Scientist: What surface does this antibody Fv cover on its target, the bacterial molybdopterin synthase catalytic subunit?

Target: MKITCLQVNPTMYHLIQQIKKHPDYHQCGMILCHEGVVRQTSICGKKVSRLRVDVNTGALQKIIAHYQAKPGIVDVLVEIYEQVDLNVGDTIMFLVVAGDVRDNVIETLTEALNDIKTSVTTKTEYYAE

Starting design: VH: DVQLQESGPSLVKPSQTLSLTCSVTGDSDILFHWSWIRKFPGNRLEYMGYVSLTGRTTYNPSLKSRISITRDTSKNQYYLDLNSVTTEDTATYYCANYYFYYWGQGTLVTVSA VL: DIVLTQSPATLSVTPGNSVSLSCRASQSADGILHWYQQKSHESPRLLIKYVSKRLSGIPSRFRGRGRGTRFRLSINSVETEDFGMYFCQQGSGDGLTFGGGTKLEIK

The two are predicted to dock like this:
């Protein structure tokens, strides 16, 4: 008998499993997953040592509801690591979109991600000396 | 499949803390976001708050000074603590997932002397 | 908070007839308006999300409509299993509220 002492499953696993338990899962033709991670280099080219994220919860809730309501979309799930210091390589956020066909899902993920970055998150980067 | 079961005392005295557990069974290695909702006598429903997969909480502002929602991911259990209860906290308490398409069976908690 | 007013409080109907339940919001719900059914001794059941999107397994006789601050749930040709409480709900997160409910009962 193989008995494995499994570690706690990663957050992305749980997000995908939630979608598979959605009452409308049978309508899904695609689950698309985005994991944002801390890069070593900021957009401006500076070397990042750590990152901290603040979240506008009201804006996040409205954006999730907006995209969940779109035709062909079954679910939109978001987890953001806020109010903690993140090191290079750490996860900033997960965004998972499930829906009927590829074009609907890809468009929704792209637009939702842009809206989250524009309206929901505020990043404070700390640079290496 | 996924099943939710609330548990805890059915009778609590005023000024005490109401403590409830939501147990998730059926597919026990899957973590969810869980919310607590209560239904008062007279059929009024009230959203209380939730706890996310990573432990982030959001509470109804009317309860924020008295409520705590916590989790034990190793047991796939979620907990509600409501402090300083009064008879106005008598209600049926439900756990449900964040988007409210899975609900527990509910547990009636009566607050009386 | 957005207040949801449901009317009528009680609606008596003979099975086979059609009904319409009203939910009015004190300000725009931004299309985040859902309908639940709760039968006696059961937990709430989500019927319709985002005004008009019926969940899988919900009979087609249930239809949601509305915009802005005025929303309706229609039940065409009411069946005996449809009797119970109906709630509307708006919003998400800490501003989430429910209406006071409409009881659908046999005439």
């Amino acid at each position: 008998m193989k008995i494995t002492c499994l570690q706690v499953n990663p957050t992305m696993y749980h997000l995908i499993q939630q979608i598979k338990k959605h009452p409308d899962y049978h309508q899904c033709g695609m689950i698309l997953c985005h994991e944002g991670v801390v890069r070593q280099t900021s957009i401006c080219g500076k070397k990042v040592s750590r990152l901290r994220v603040d979240v506008n919860t009201g804006a996040l809730q409205k954006i999730i509801a907006h995209y969940q309501a779109k035709p062909g979309i079954v679910d939109v799930l978001v987890e953001i690591y806020e109010q903690v210091d993140l090191n290079v390589g750490d996860t900033i956020m997960f965004l998972v979109v499930a829906g009927d066909v590829r074009d609907n899902v890809i468009e929704t993920l792209t637009e939702a991600l842009n809206d989250i970055k524009t309206s929901v998150t505020t990043k404070t980067e700390y640079y290496a000396e | 499949d996924v099943q939710l079961q609330e548990s805890g005392p059915s009778l609590v005295k005023p000024s005490q803390t109401l403590s409830l557990t939501c147990s998730v069974t059926g597919d026990s290695d899957i973590l969810f976001h869980w919310s607590w909702i209560r239904k008062f006598p007279g059929n009024r429903l009230e959203y209380m708050g939730y706890v996310s997969l990573t432990g982030r909480t959001t509470y109804n502002p009317s309860l924020k000074s008295r409520i705590s929602i916590t989790r034990d991911t190793s047991k796939n259990q979620y907990y509600l603590d409501l402090n300083s209860v009064t008879t106005e906290d008598t209600a049926t308490y439900y756990c449900a997932n964040y988007y409210f398409y899975y609900w527990g069976q509910g547990t009636l908690v009566t607050v009386s002397a | 908070d957005i207040v949801l007013t449901q009317s009528p409080a009680t609606l008596s109907v003979t099975p086979g007839n059609s009904v319409s339940l009203s939910c009015r919001a004190s300000q725009s719900a931004d299309g985040i308006l859902h309908w639940y059914q709760q039968k006696s001794h059961e937990s709430p059941r989500l019927l319709i999300k985002y005004v008009s999107k019926r969940l899988s397994g919900i009979p087609s006789r249930f239809r949601g409509r509305g915009r802005g601050t005025r929303f309706r749930l229609s039940i065409n040709s009411v069946e005996t299993e449809d009797f119970g409480m109906y709630f509307c709900q708006q919003g998400s997160g800490d501003g989430l509220t429910f209406g006071g409910g409409t009881k659908l009962e046999i005439k």

Colleague: It spans two helical stretches, nearby loops and a strand carrying target E79. VH covers that strand and the helix around target H14, Q18 and K21. VL meets the helix at target Q68 and A69 and the loop around target D24. Numbering is sequential along each chain, and binder residues carry VH or VL. All structures and outcomes here are computed, not measured.

Scientist: Is the variant with VH T54→I and VH Y98→H worth making for tighter binding?

Colleague: Yes, it is predicted to bind better and becomes the incumbent, the design that receives further edits. VH I54 trades a hydrogen bond to target E79 for packing against it, while still touching target Y81. VH H98 has no stable contact, where tyrosine only grazed target Q61. The nonpolar packing may help, but neither edit is tested alone.

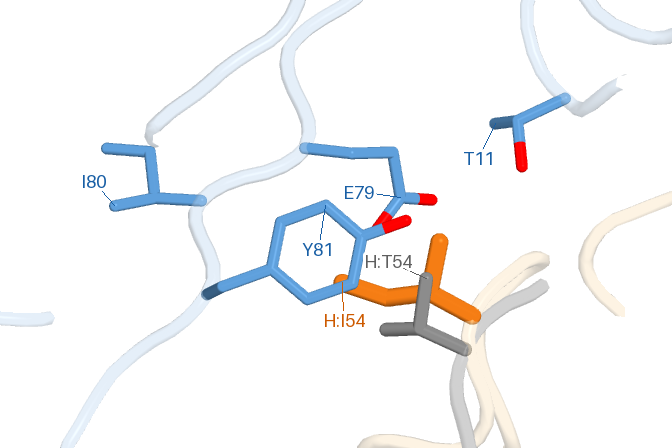
VH T54→I beside target E79, I80 and Y81, with the old side chain gray, the new one orange and target residues blue. In every panel, a dashed line is a polar contact in that particular model; the description keeps to bonds found in a majority of the models.

Scientist: Are VH R56→N, VH Y102→E and VL K49→I bad news for binding?

Colleague: Neither good nor bad, by prediction, so the incumbent stays. VH N56 replaces a salt bridge to target E82 with hydrogen bonds to that residue and the target I80 backbone. VH E102 loses the bond to the target K21 backbone, and VL I49 lets go of target H22 and D24. Gains may offset losses.

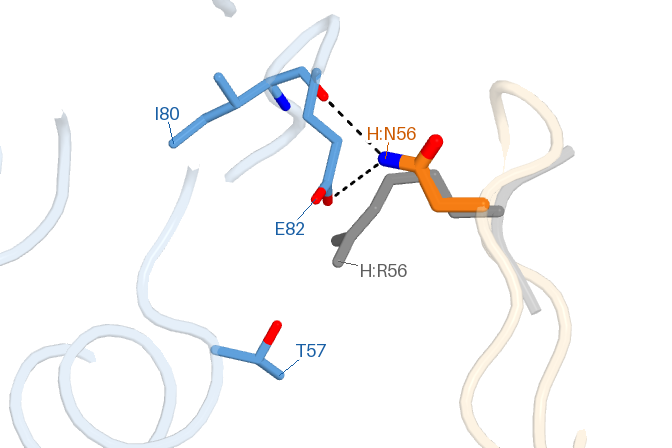
VH R56→N with target T57, I80 and E82.

Scientist: Does the VH S52→K variant bind more tightly than the incumbent?

Colleague: No, it is predicted to bind far less tightly. Serine hydrogen-bonds to target E79, whereas lysine only brushes target E79 and E82. Neighboring VH L53 and VH I54 also lose contacts with target E79. Despite its complementary charge, lysine seems too long for this spot.

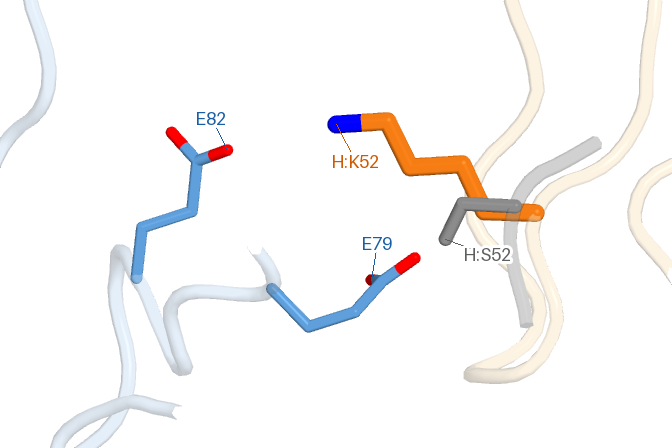
VH S52→K with target E79 and E82.

Scientist: What consequence do VH D29→V and VL S92→G have?

Colleague: Predicted binding weakens. Valine's side chain cannot keep the aspartate's hydrogen bond to target Y13 and merely grazes target H14. VL position 92 hardly reaches target Q61 either way. The lost bond is the likelier cause, though the edits are not separated.

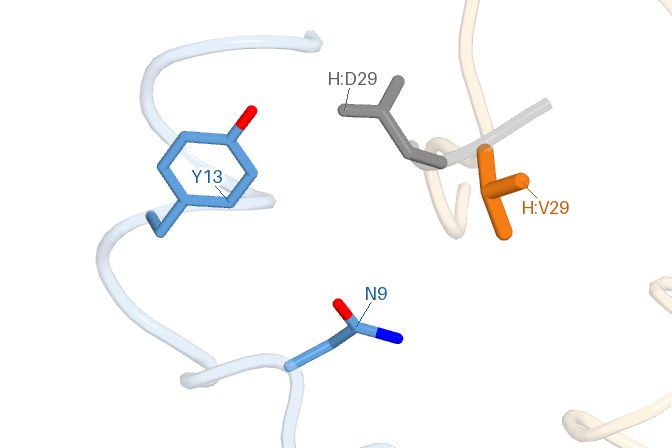
VH D29→V with target N9 and Y13.

Scientist: Is VL K53→R worth synthesizing for higher affinity?

Colleague: Likely yes: computed binding improves, and this becomes the incumbent. Lysine already bonds to the backbone of target Q68, K70 and I73. Arginine keeps those bonds and adds both a backbone bond and packing at target A69, while VL S92 gains a bond to the target Q61 backbone. The broad guanidinium group probably suits the carbonyls exposed where this helix ends.

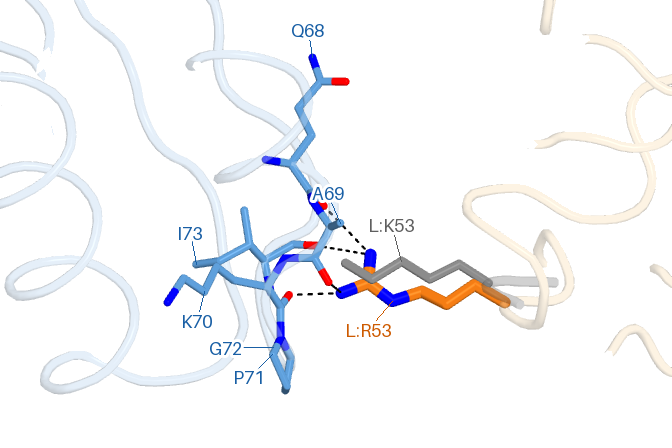
VL K53→R with target Q68 through I73.

Scientist: Is it bad news to combine VH L31→E, VL Y50→E and VL L55→F?

Colleague: Yes, binding is expected to weaken. VH E31 and VL F55 preserve their predecessors' contacts, but VL E50 loses target Q68. Elsewhere, VL K49 loses its hydrogen bond to target H22 and salt bridge to target D24. The added negative charges may unsettle the interface, but no single edit can be blamed.

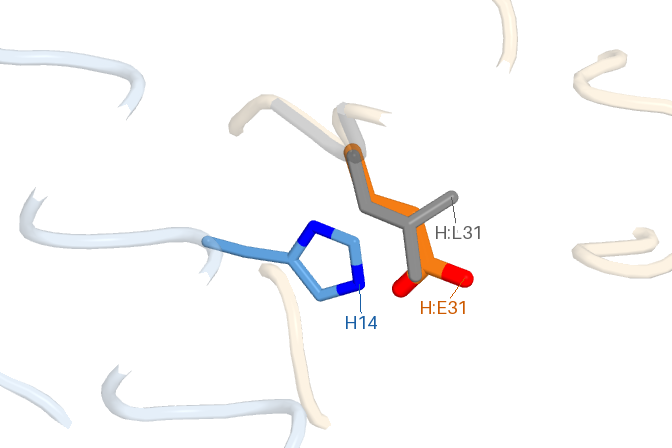
VH L31→E with target H14.

Scientist: Does VH Y102→W give tighter binding than the incumbent has?

Colleague: No, modelled binding is about as tight, so the edit is not kept. Tryptophan still rests against target K21 but lacks tyrosine's hydrogen bond to its backbone. That suggests the bond is dispensable while a ring supplies packing.

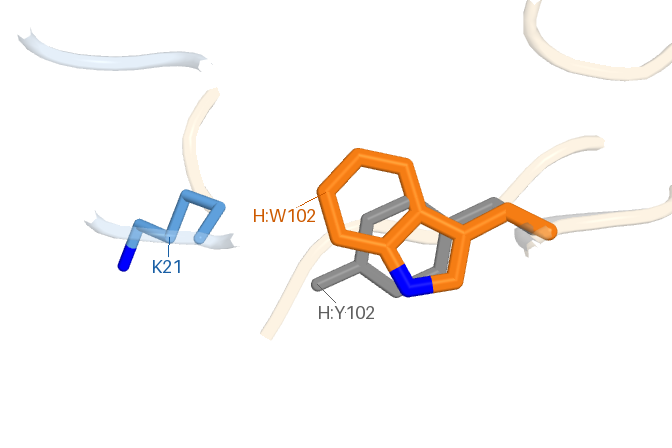
VH Y102→W with target K21.

Scientist: What happens with VH R56→E, VL Y50→T and VL R53→L?

Colleague: Predicted binding becomes much weaker. VH E56 reaches the target E82 backbone, but puts like charges together where there was a salt bridge. VL L53 keeps only its packing on target A69, losing all the backbone bonds at the helix end, and VL T50 loses target Q68. Repulsion and lost hydrogen bonds probably both contribute.

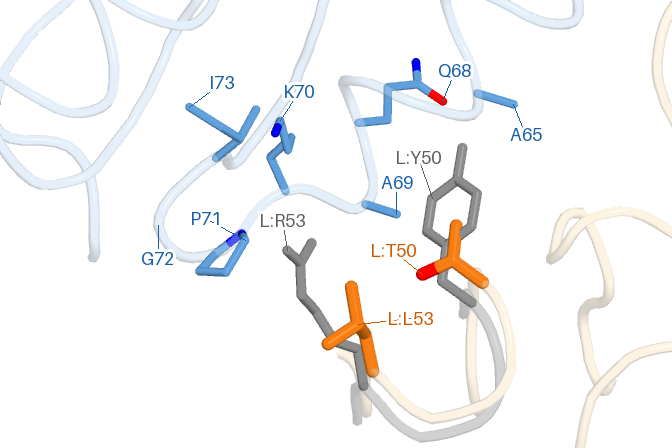
VL R53→L and VL Y50→T with target A65 and Q68 through I73.

Scientist: Would VL S56→G be worth making to tighten binding?

Colleague: Probably not; predicted binding looks unchanged. Glycine gives up serine's side-chain bonds to target D24 and H26, but its backbone still bonds to target D24. Those side-chain bonds apparently add little, perhaps because water can replace them.

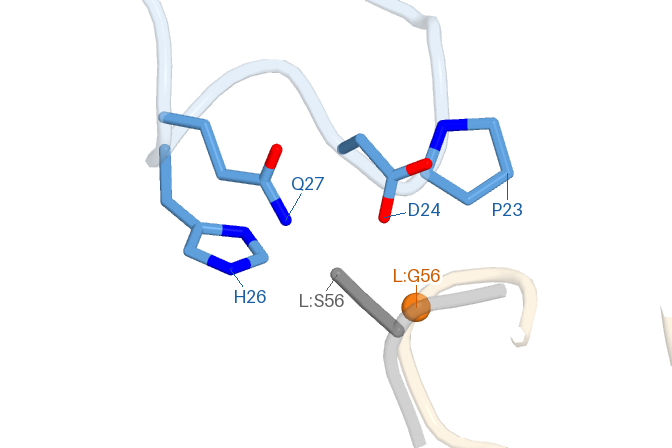
VL S56→G with target P23, D24, H26 and Q27.

Scientist: Do VH I54→Y and VH Y102→F spell trouble for binding?

Colleague: Yes, the prediction is far worse. The original residues touch target E79 and Y81, and target K21, respectively, but the variant cannot be placed reliably, so its contacts are unknown. Tyrosine may be too bulky at VH position 54, though this pair cannot establish that.

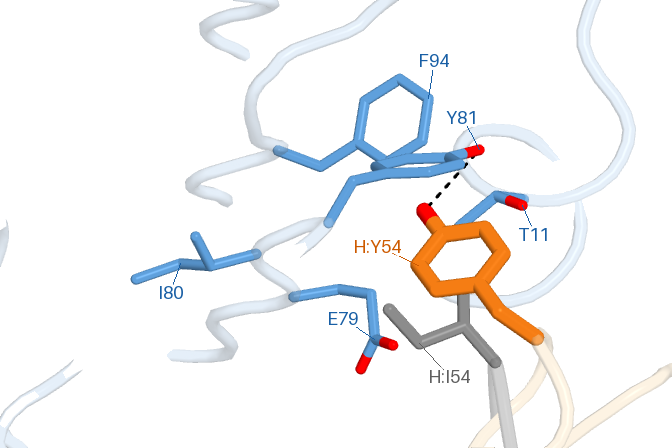
VH I54→Y with target T11, E79, Y81 and F94.

Scientist: Does the variant with VH I54→V and VL G93→Y hold the target more tightly?

Colleague: No, less tightly, as modelled. The shorter valine keeps target Y81 but loses target E79, as does the backbone bond from VH L53. VL Y93 packs against target T57, Q61 and I64, where glycine made only glancing contact, and VL D30 gains a salt bridge to target K62. These additions may fail to repay the loosening at target E79.

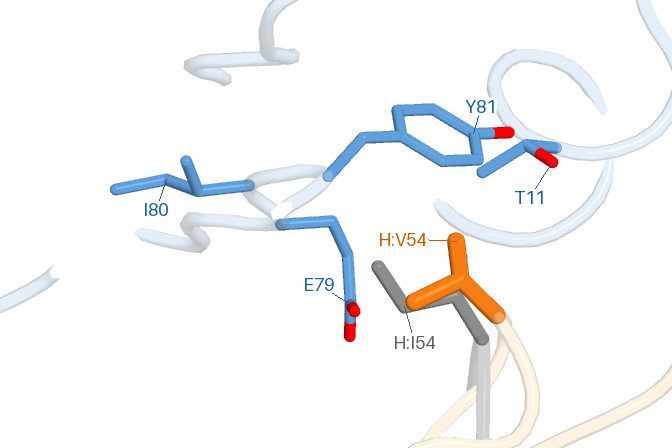
VH I54→V with target T11, E79, I80 and Y81.

Scientist: How does VL L55→R affect binding?

Colleague: It is essentially unchanged in the prediction, and the incumbent stays. Leucine lies against target P23, while arginine finds no lasting partner. Other contacts shift: VH H98 gains a bond to target D75, and VL K49 loses one to target H22. The changes may balance out.

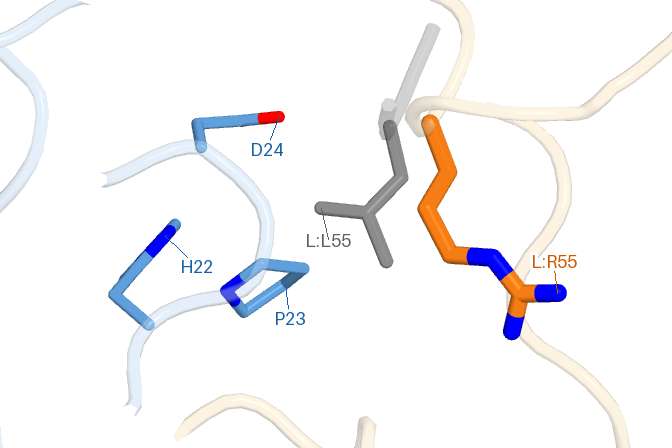
VL L55→R with target H22, P23 and D24.

Scientist: If I want tighter binding, is VL S56→E worth synthesizing?

Colleague: Probably not; computed binding is about the same. Glutamate loses serine's side-chain bonds and brings its charge near target D24, yet keeps the backbone bond there and packs against target P23 and D24. As with glycine, the side chain seems to matter little.

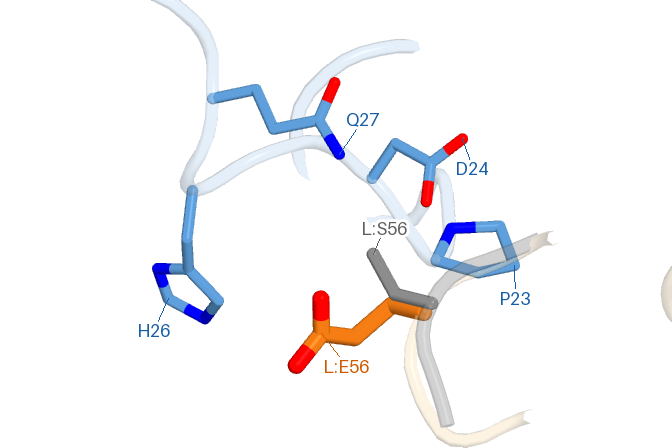
VL S56→E with target P23, D24, H26 and Q27.

Scientist: Is VH I54→W bad news?

Colleague: Yes, it is predicted to be far worse. Isoleucine fits against target E79 and Y81, whereas the tryptophan variant has no trustworthy bound arrangement to inspect. As a lone edit, it strengthens the inference that large rings do not fit here.

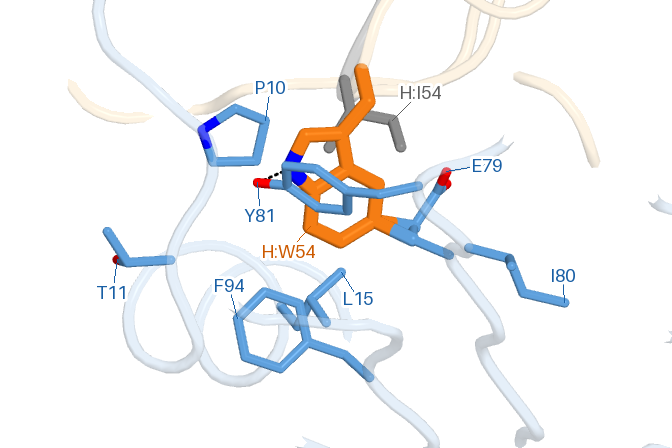
VH I54→W with target T11, L15, E79, Y81 and F94.

Scientist: Does the VH Y102→D variant bind more tightly than the incumbent?

Colleague: No, it is expected to bind less tightly. Aspartate loses both the packing and the backbone bond at target K21, and VH I30 also slips off that lysine. No salt bridge forms in return. A ring lying along the lysine's carbon chain appears more useful than a short acid.

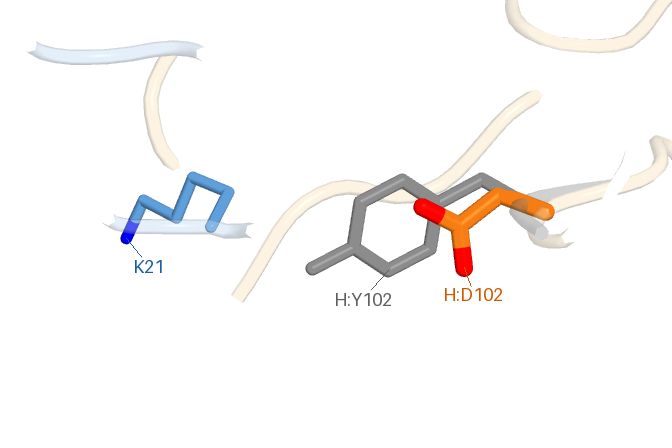
VH Y102→D with target K21.

Scientist: What consequence do VH H33→Q, VL Y50→Q and VL G91→S have?

Colleague: Predicted binding strengthens, and all three enter the incumbent. VH Q33 keeps the hydrogen bond to target Q18 but loses histidine's contacts with target E79. VL Q50 stays against target A69 and releases target Q68. VL position 91 has no persistent contact before or after. The contacts do not explain this gain, and no edit can be credited alone.

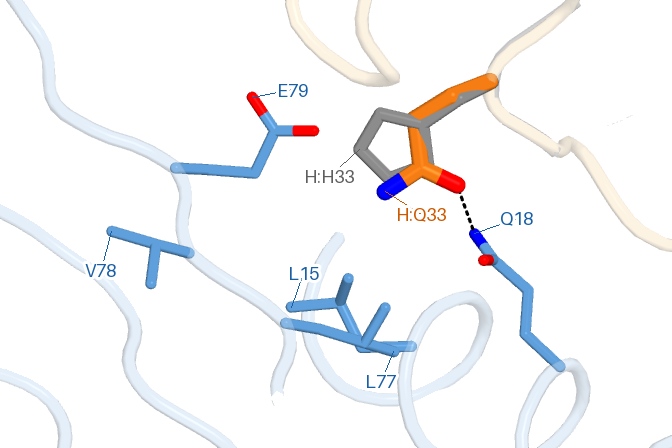
VH H33→Q with target L15, Q18, L77 and E79.

Scientist: Is VH Y102→W with VL D30→E worth making for tighter binding?

Colleague: No, it is predicted to bind worse. Tryptophan packs on target K21 in place of tyrosine's backbone bond, and VH I30 loses its contact with that lysine. Neither acid at VL position 30 engages the target steadily. Tryptophan alone was neutral earlier, so the VL edit or the changed background may be responsible.

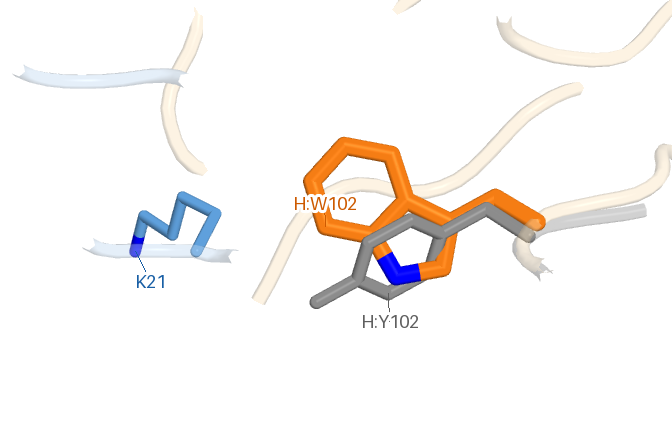
VH Y102→W beside target K21.

Scientist: Which design comes out best overall?

Colleague: The one carrying VH H33→Q, VH T54→I, VH Y98→H, VL Y50→Q, VL K53→R and VL G91→S. It is predicted to bind far better than the start, with a confidently modelled interface.

Final design: VH: DVQLQESGPSLVKPSQTLSLTCSVTGDSDILFQWSWIRKFPGNRLEYMGYVSLIGRTTYNPSLKSRISITRDTSKNQYYLDLNSVTTEDTATYYCANHYFYYWGQGTLVTVSA VL: DIVLTQSPATLSVTPGNSVSLSCRASQSADGILHWYQQKSHESPRLLIKQVSRRLSGIPSRFRGRGRGTRFRLSINSVETEDFGMYFCQQSSGDGLTFGGGTKLEIK

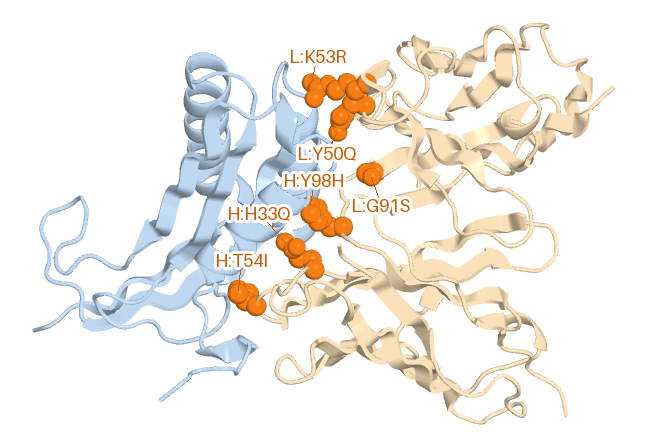
The final complex, with the target pale blue, the binder pale orange and side chains that differ from the start as orange spheres.

Scientist: What does this target want from a binder?

Colleague: The predictions favor a close fit around target E79: a small hydrogen-bonding side chain like VH S52, the backbone bond from VH L53, and a medium, branched hydrophobe like VH I54. They also favor arginine at VL position 53, donating hydrogen bonds to the target backbone at Q68, A69, K70 and I73. Less firmly, they support a ring at VH position 102 against target K21, a polar partner for target Y13 at VH position 29, and a hydrogen-bond donor for target E82 at VH position 56.

They argue against lysine at VH position 52, large aromatics at VH position 54, aspartate at VH position 102 and probably an acid facing target E82. VL positions 55 and 56 tolerate the substitutions tried. Extra contacts alone do not guarantee better predicted binding, particularly when the fit around target E79 loosens.